# Predicted effects of mutations in a minibinder against the RelE endonuclease

Target: RelE, the mRNA-degrading endonuclease of the RelBE toxin-antitoxin system, from Actinomycetes: MSQAYEVRLASPARRDLRSVPPRIVPAIVEFLYGELARNPKRVGKALERELEGYWSARRGPYRIIYRIDDDQLIVLVVNVDHRADVYRPR

Starting minibinder: MIREYILRVLEAGKKGGEEGMKDLQTIFEEMLAGMSEKEAEETSKKLAKAFEDIEKDPNALDRLDEITDGPLADLLFFIILFERWAAQ

Backbone model:
Amino acid sequence: MSQAYEVRLASPARRDLRSVPPRIVPAIVEFLYGELARNPKRVGKALERELEGYWSARRGPYRIIYRIDDDQLIVLVVNVDHRADVYRPR
Amino acid sequence: MIREYILRVLEAGKKGGEEGMKDLQTIFEEMLAGMSEKEAEETSKKLAKAFEDIEKDPNALDRLDEITDGPLADLLFFIILFERWAAQ
Repeated sequence: MSQAYEVRLASPARRDLRSVPPRIVPAIVEFLYGELARNPKRVGKALERELEGYWSARRGPYRIIYRIDDDQLIVLVVNVDHRADVYRPR
Repeated sequence: MIREYILRVLEAGKKGGEEGMKDLQTIFEEMLAGMSEKEAEETSKKLAKAFEDIEKDPNALDRLDEITDGPLADLLFFIILFERWAAQ
């Protein structure tokens, strides 16, 4: 019996993905529909305060912001951001 | 099921070129073959609508939710995104 979540993209996440360099998009997508779908609470951390109810996971220099619906087994990806504090000057 | 198609669309996008485009067409045809006739017709119309909208407004790619349900909207998003890359 699979416990994988169904991953869905909110409009802001689609908008973010359009801005990601094409060569990078495959790695992000593989993460979303792979590890994130299989174990969203393990691969990320629950956020607090004004972001309570959201989760954050990291894939390289990108941060994935998402919500988890345990009743429907849905992971809703809200943003795919390039984190400024993880930006490398190299 | 749609997740599996998305992953295959991703692989076709990585190939690019004529082979990538052929793979995208095969994926879409296989998806339609697994649907009822009514669902396949509706899905084909939604894809055609999406291409028309995006031709008029590139930002329509962000709003595919207005045309169809979230999972299918996500699949169409990736098909169109990668098709544009393969056409380069």

Structures and binding outcomes alike were computed from models, and none was measured.

## Helix 1 and the aromatic pair of helix 5

The first variant carried R3E + F77S and was predicted to bind the target far less well than the parent sequence, which was therefore kept. In the parent sequence, the side chain of R3, on binder helix 1, hydrogen-bonded to the backbone of target Y33 while sitting close to the like charge of target R38. F77, on binder helix 5, lay against target L9, R14, L17 and R18. The model gave no reliable placement for the variant, so its new contacts are unknown. A likely contributor was the exchange of a large aromatic ring for a small polar serine, although the two mutations were not separated.

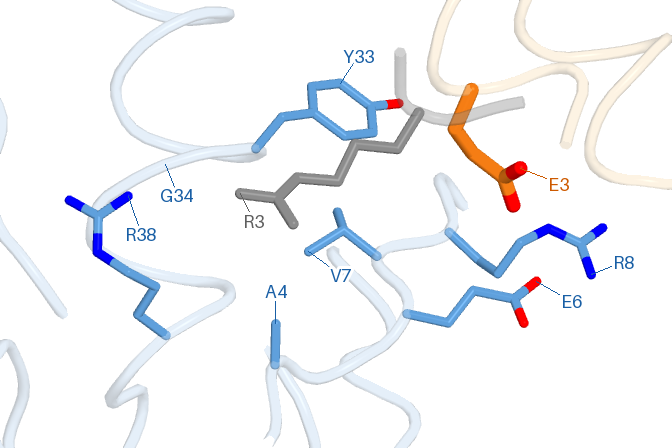
Close-up of R3E, with the old side chain in gray, the new one in orange and target residues including Y33 and R38 in blue. In every panel, a dashed line is a polar contact in that particular model; the text counts only contacts that most of the models share.

Predicted binding with F77Y + F78I worsened, and the parent sequence was retained. These neighbors on helix 5 covered adjoining parts of the target: F77 touched L9, R14, L17 and R18, while F78 touched L9, L17, V29 and Y33. Tyrosine keeps the ring but adds a polar hydroxyl, and isoleucine is greasy but has no ring. Again the variant could not be placed with confidence. One plausible reason is that the changes disturbed a largely hydrophobic contact, but the result does not show which mutation mattered more.

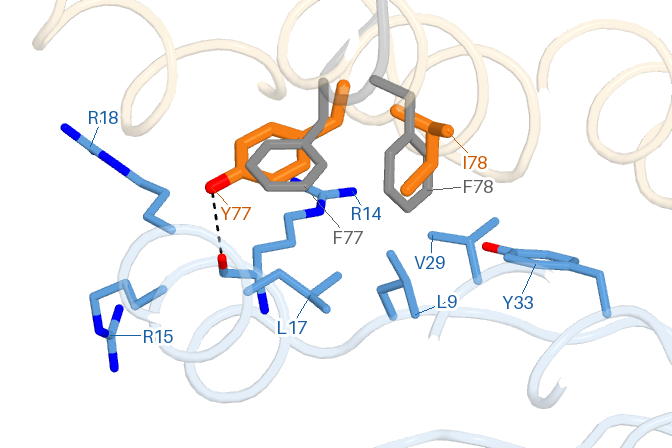
Close-up of F77Y and F78I near target residues L9, R14, L17, R18, V29 and Y33.

## The helix 4 acid and the helix 5 strand contact

On the matter of R3A + D62I, predicted binding was about the same as that of the parent sequence, which remained the reference. A3 lost the side-chain hydrogen bond to the backbone of target Y33 and kept only a marginal contact there. On binder helix 4, D62 had formed salt bridges with target R15 and R18. I62 could not, yet it still lay against R15 and R18, added S11, and its backbone hydrogen-bonded to S11 and R14. Nearby, N59 lost its hydrogen bond to R18 and L61 its packing there. The retained backbone and nonpolar contacts may have offset some of the lost charge pairing, but the contacts do not fully explain the even result.

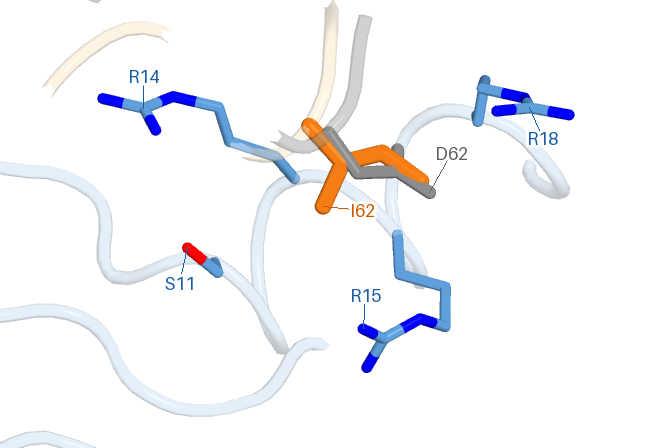
Close-up of D62I near target residues S11, R14, R15 and R18.

The variant carrying L10I + D74Q was predicted to underperform the parent sequence, which was not replaced. L10, on helix 1, had rested against target P26, V29 and E30. D74, on helix 5, used its side chain to hydrogen-bond to the backbone of target L9, and also formed a salt bridge with R14. L10I is a change of shape between two greasy residues, whereas D74Q removes a negative charge. No dependable arrangement was modeled for the variant. Loss of the charge pairing with R14 is a reasonable partial explanation, with any contribution from L10I left unresolved.

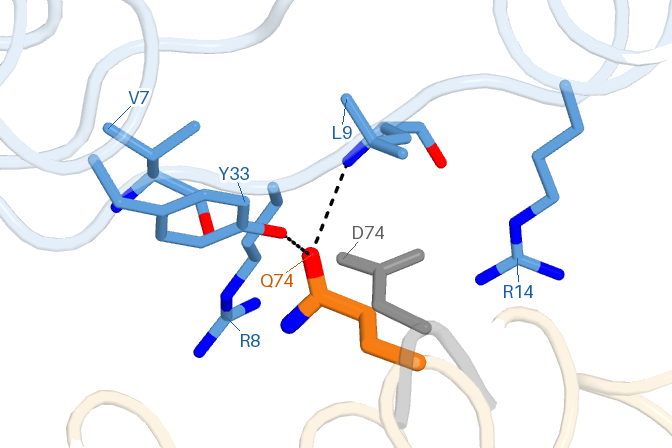
Close-up of D74Q near target residues V7, R8, L9, R14 and Y33.

Predicted binding with A73D + D74E also worsened, so the parent sequence stayed in place. A73 had made only a marginal contact with target R14, while its neighbor D74 bonded to the backbone of L9 and paired with R14. D74E preserved the negative charge but lengthened the side chain, and A73D placed a second acid beside it. The model did not settle on a trustworthy position for either. The longer side chain may have suited the site less well than aspartate, but the added acid at position 73 could equally have contributed.

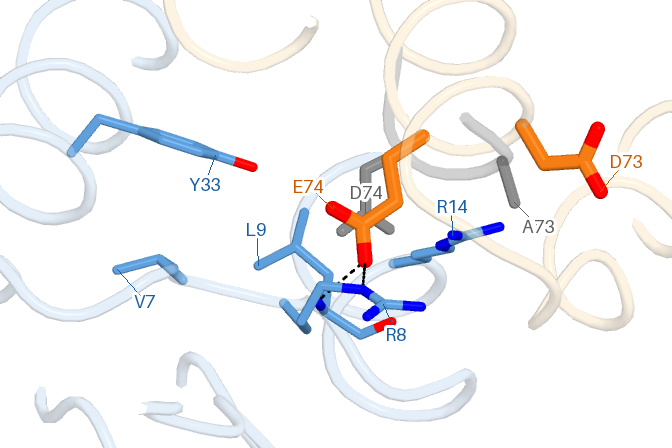
Close-up of A73D and D74E near target residues including L9 and R14.

## Helix 1 at P26 and helix 4 at the arginines

On the matter of L10T + N59S, predicted binding improved by a large margin, and both mutations were carried forward into a new parent sequence. T10 still lay against target P26 and V29 but gave up the contact with E30. S59 lost the hydrogen bond that N59 had made to R18, keeping only a marginal contact. Elsewhere, D65 gained packing against R14 and L81 against R18, while D62 lost its packing against R18 and D65 its hydrogen bond to S11. The smaller threonine evidently remained compatible with the P26 and V29 surface. This mixed exchange of contacts does not account for the size of the gain, nor does it divide credit between the mutations.

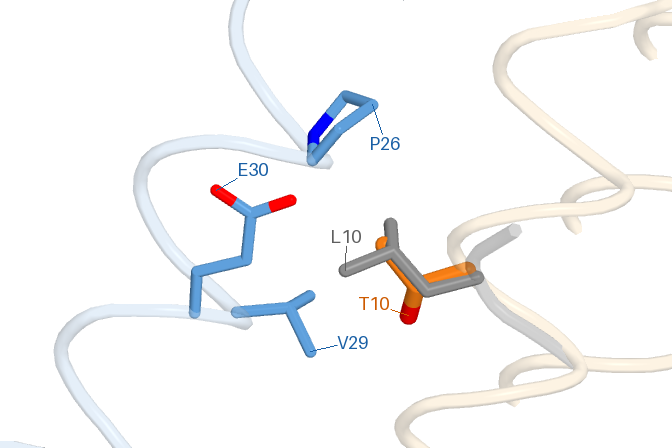
Close-up of L10T near target residues P26, V29 and E30.

The variant carrying D62H + A73Q was predicted to fall far short of the parent sequence, and neither mutation was kept. In the parent sequence, the backbone of D62 hydrogen-bonded to target S11 and R14, while its side chain packed against R15 and formed a salt bridge with R18. H62 held no lasting contact with the target. Q73 gained a hydrogen bond and packing with R14, and D65 recovered a hydrogen bond to S11, but D65 lost its packing against R14 and L7 its contact with Y33. Replacing an acid with histidine probably suited this arginine-rich surface poorly, and the new contacts of Q73 did not compensate.

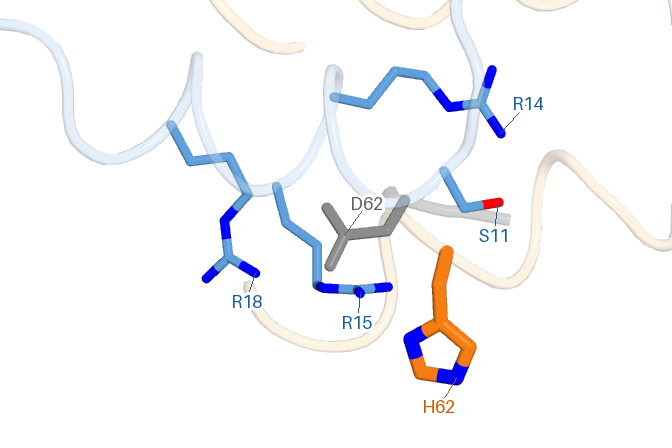
Close-up of D62H near target residues S11, R14, R15 and R18.

Predicted binding with R63K + D74N worsened greatly, and the parent sequence was retained. R63, on helix 4, had made only marginal contact with target S11 and R14, and lysine preserved its positive charge. D74N, in contrast, kept nearly the same size but removed the negative charge that had paired with R14. The variant had no reliable modeled placement. The missing charge is the more plausible source of the loss, although R63K was not tested alone.

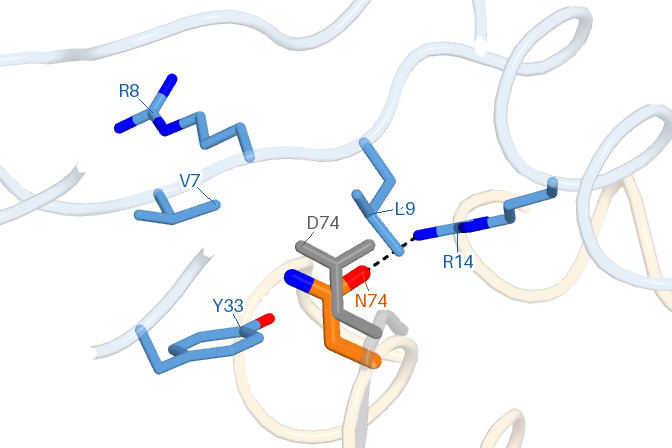
Close-up of D74N near target residues V7, R8, L9, R14 and Y33.

On the matter of R3V + D74W, predicted binding suffered severely, and the parent sequence was left unchanged. R3 had hydrogen-bonded through its side chain to the backbone of target Y33 and packed against that residue, despite the like charge of R38 nearby. Valine cannot make that side-chain bond. At position 74, a large uncharged ring replaced the small acid that had bonded to the backbone of L9 and paired with R14. No confident arrangement was found. The change in size and charge at position 74 probably contributed, but the effects of the two mutations remain entangled.

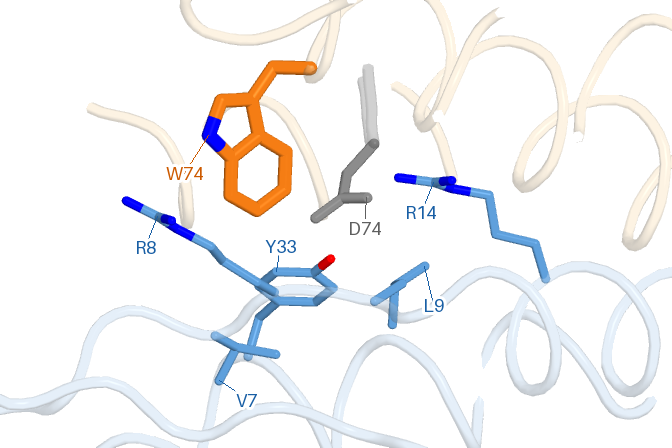
Close-up of D74W, laid onto the earlier design's pose, near target residues including L9 and R14.

## The end of helix 5 and residues away from the target

The variant carrying F82Y + W85Q was predicted to outperform the parent sequence, and both mutations were carried forward. Y82 still lay against target V25, as F82 had, and Q85 still lay against P22, as W85 had. The two mutations made this end of helix 5 more polar without removing either recorded contact. That polarity was evidently tolerated here, but the unchanged contact partners do not explain why the prediction improved, or which mutation was responsible.

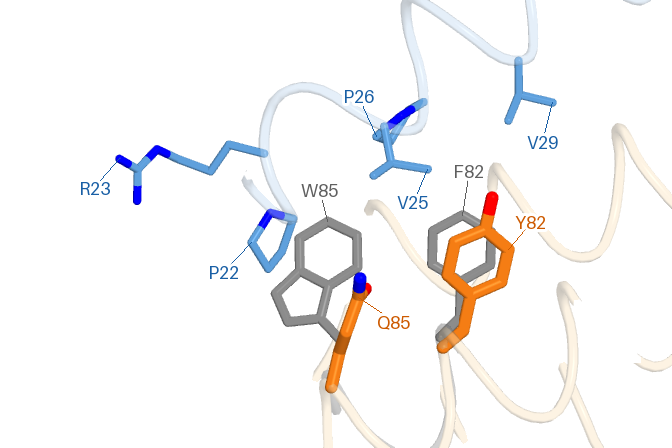
Close-up of F82Y and W85Q near target residues P22, R23, V25, P26 and V29.

Predicted binding with K46A + I54A improved, and these mutations too entered the parent sequence. Both positions are on helix 3, and neither residue made lasting contact with the target before or after the change. Any benefit must therefore have been indirect. Alanine generally favors helices, so a better-behaved helix is one possibility, but the interface contacts offer no explanation.

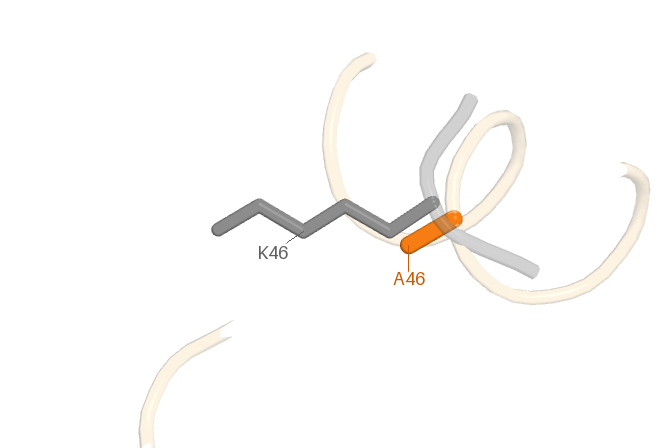
Close-up of K46A, with no target residue close enough to be drawn.

On the matter of E4K + K22R, predicted binding was essentially unaffected, and the existing parent sequence was kept. E4 is on helix 1 and K22 on helix 2, and neither position had a lasting target contact with its old or new residue. E4K reversed a charge, while K22R preserved one. The distance of both residues from the recorded interface fits the neutral result.

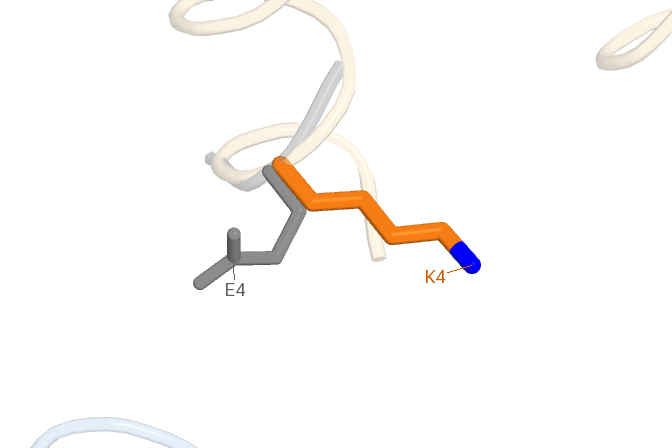
Close-up of E4K, with no target residue close enough to be drawn.

## The aromatic pair and the arginine cluster

The variant carrying A73I + F78L was predicted to underperform the parent sequence, which was kept. F78 had reached target L9, L17, V29 and Y33, but L78 retained only V29. I73 made marginal contact with R8 and R14, where A73 had touched only R14. L61 gained a backbone hydrogen bond to R14 and D74 gained packing against R8, while P71 lost its own contact with R8. The smaller, nonaromatic leucine probably covered too little of the hydrophobic surface, although A73I may also have played a part.

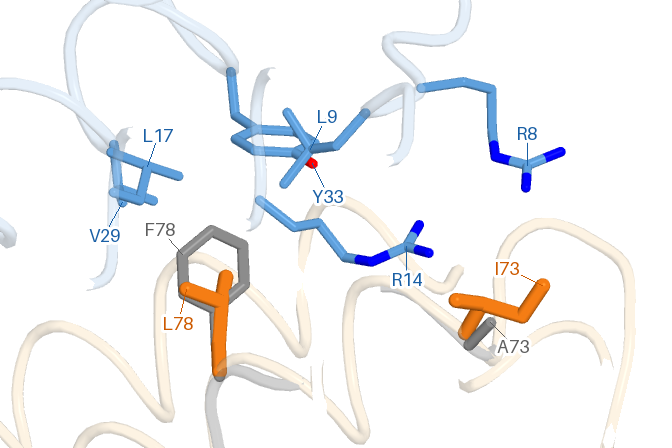
Close-up of A73I and F78L near target residues including L9, L17, V29 and Y33.

Predicted binding with D62E + A73T worsened, and the parent sequence was retained. E62 preserved the backbone hydrogen bonds to target S11 and R14, the packing against R15 and the salt bridge with R18. It lost D62's packing against R14 and the side-chain hydrogen bond to the backbone of R15. T73, like A73, touched R14 only marginally. Elsewhere, L61 gained a backbone hydrogen bond to R14, and P71 exchanged its contact with R8 for one with E6. The longer acid may have fitted less well despite keeping its charge, but A73T was not isolated.

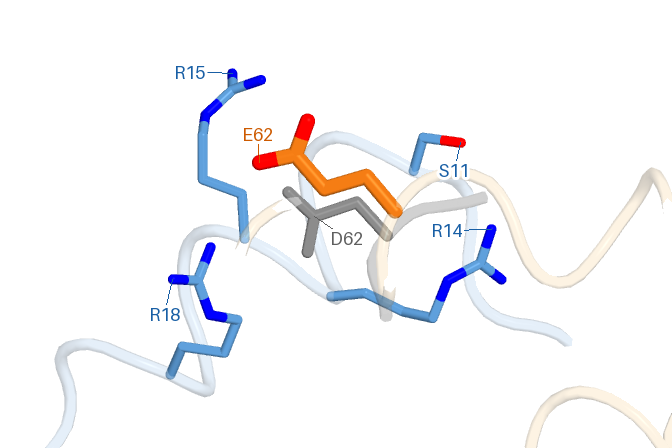
Close-up of D62E near target residues S11, R14, R15 and R18.

On the matter of L7E + D65K, predicted binding suffered greatly, and the parent sequence stayed as it was. L7, on helix 1, had packed against target Y33, while D65, on helix 4, had formed a salt bridge with R14. Neither E7 nor K65 kept a lasting target contact, and a new contact between P71 and E6 did not make up for this. A charged residue replaced a greasy one near Y33, and a positive residue replaced an acid near R14. Both changes seem chemically unfavorable, but their separate costs are unknown.

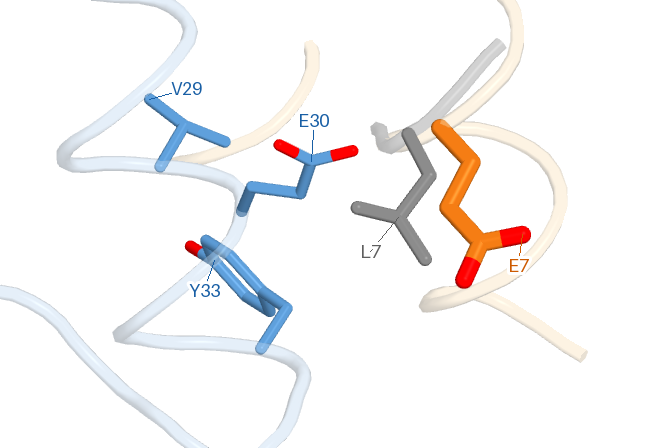
Close-up of L7E near target residues V29, E30 and Y33.

The variant carrying F77Y + L81V was predicted to bind far less well than the parent sequence, and neither mutation was adopted. The side chain of Y77 gained a hydrogen bond to the backbone of target R14 and kept its packing against R14 and R18, but the contacts F77 had made with L9 and L17 disappeared. V81 no longer reached R18, against which L81 had packed. Lost hydrophobic coverage probably outweighed the new hydrogen bond, though the two mutations cannot be ranked.

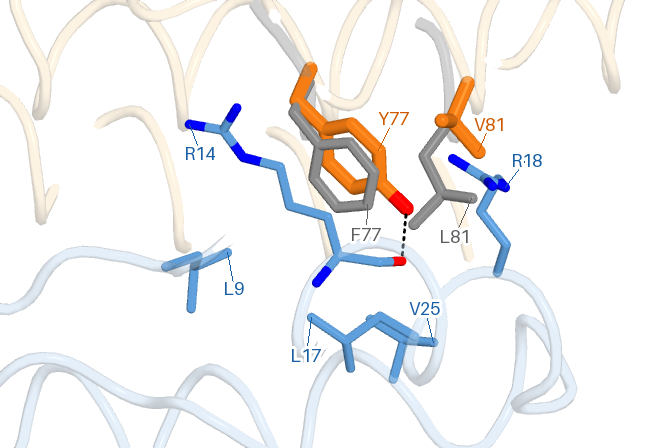
Close-up of F77Y and L81V near target residues L9, R14, L17, R18 and V25.

## What this target wants from a binder

The overall best design combined L10T + N59S + F82Y + W85Q + K46A + I54A and was predicted to bind far better than the starting minibinder.

Final minibinder: MIREYILRVTEAGKKGGEEGMKDLQTIFEEMLAGMSEKEAEETSKALAKAFEDAEKDPSALDRLDEITDGPLADLLFFIILYERQAAQ

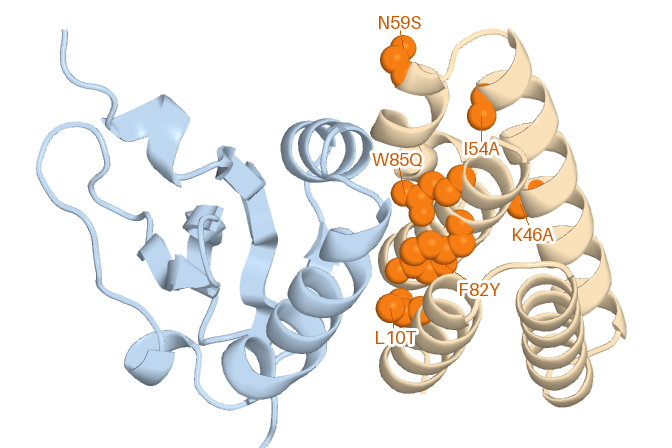
The whole final complex, with the target in pale blue, the binder in pale orange and the side chains that differ from the start as orange spheres.

The predictions favored a hydrophobic center on helix 5, flanked by acids that face the target's arginines. F77 covered L9, R14, L17 and R18, and F78 covered L9, L17, V29 and Y33. Every variant that altered either phenylalanine was predicted to be worse, including those with tyrosine at 77 and with isoleucine or leucine at 78. Keeping both rings is the safer choice, although no variant changed either one alone.

D74 called for a short acid that could bond to the backbone of L9 and pair with R14. Glutamine, glutamate, asparagine and tryptophan all appeared in worse variants, always with a partner mutation. D62 also seemed well suited to its place beside S11 and the arginines, and histidine and glutamate accompanied losses there. Isoleucine, however, came with an even result, so a charge at 62 was not shown to be essential. D65 is best kept acidic near R14, on the evidence of one paired variant.

On helix 1, a greasy residue at 7 suited Y33 better than an acid appeared to, again from a single pair. Threonine was compatible with P26 and V29 at position 10. R3 offered a hydrogen bond to the backbone of Y33, but R3A in an even variant leaves its importance open. At the end of helix 5, tyrosine at 82 and glutamine at 85 were accepted beside V25 and P22. Position 73 gave no reason to depart from alanine, though its replacements always came with another mutation.

Overall, the predictions favored preserving the two phenylalanines and the short acids, avoiding added positive charge near the arginines, and seeking changes at the margins or away from the interface. The gains there were not explained by contacts, so they are leads for further testing rather than general rules.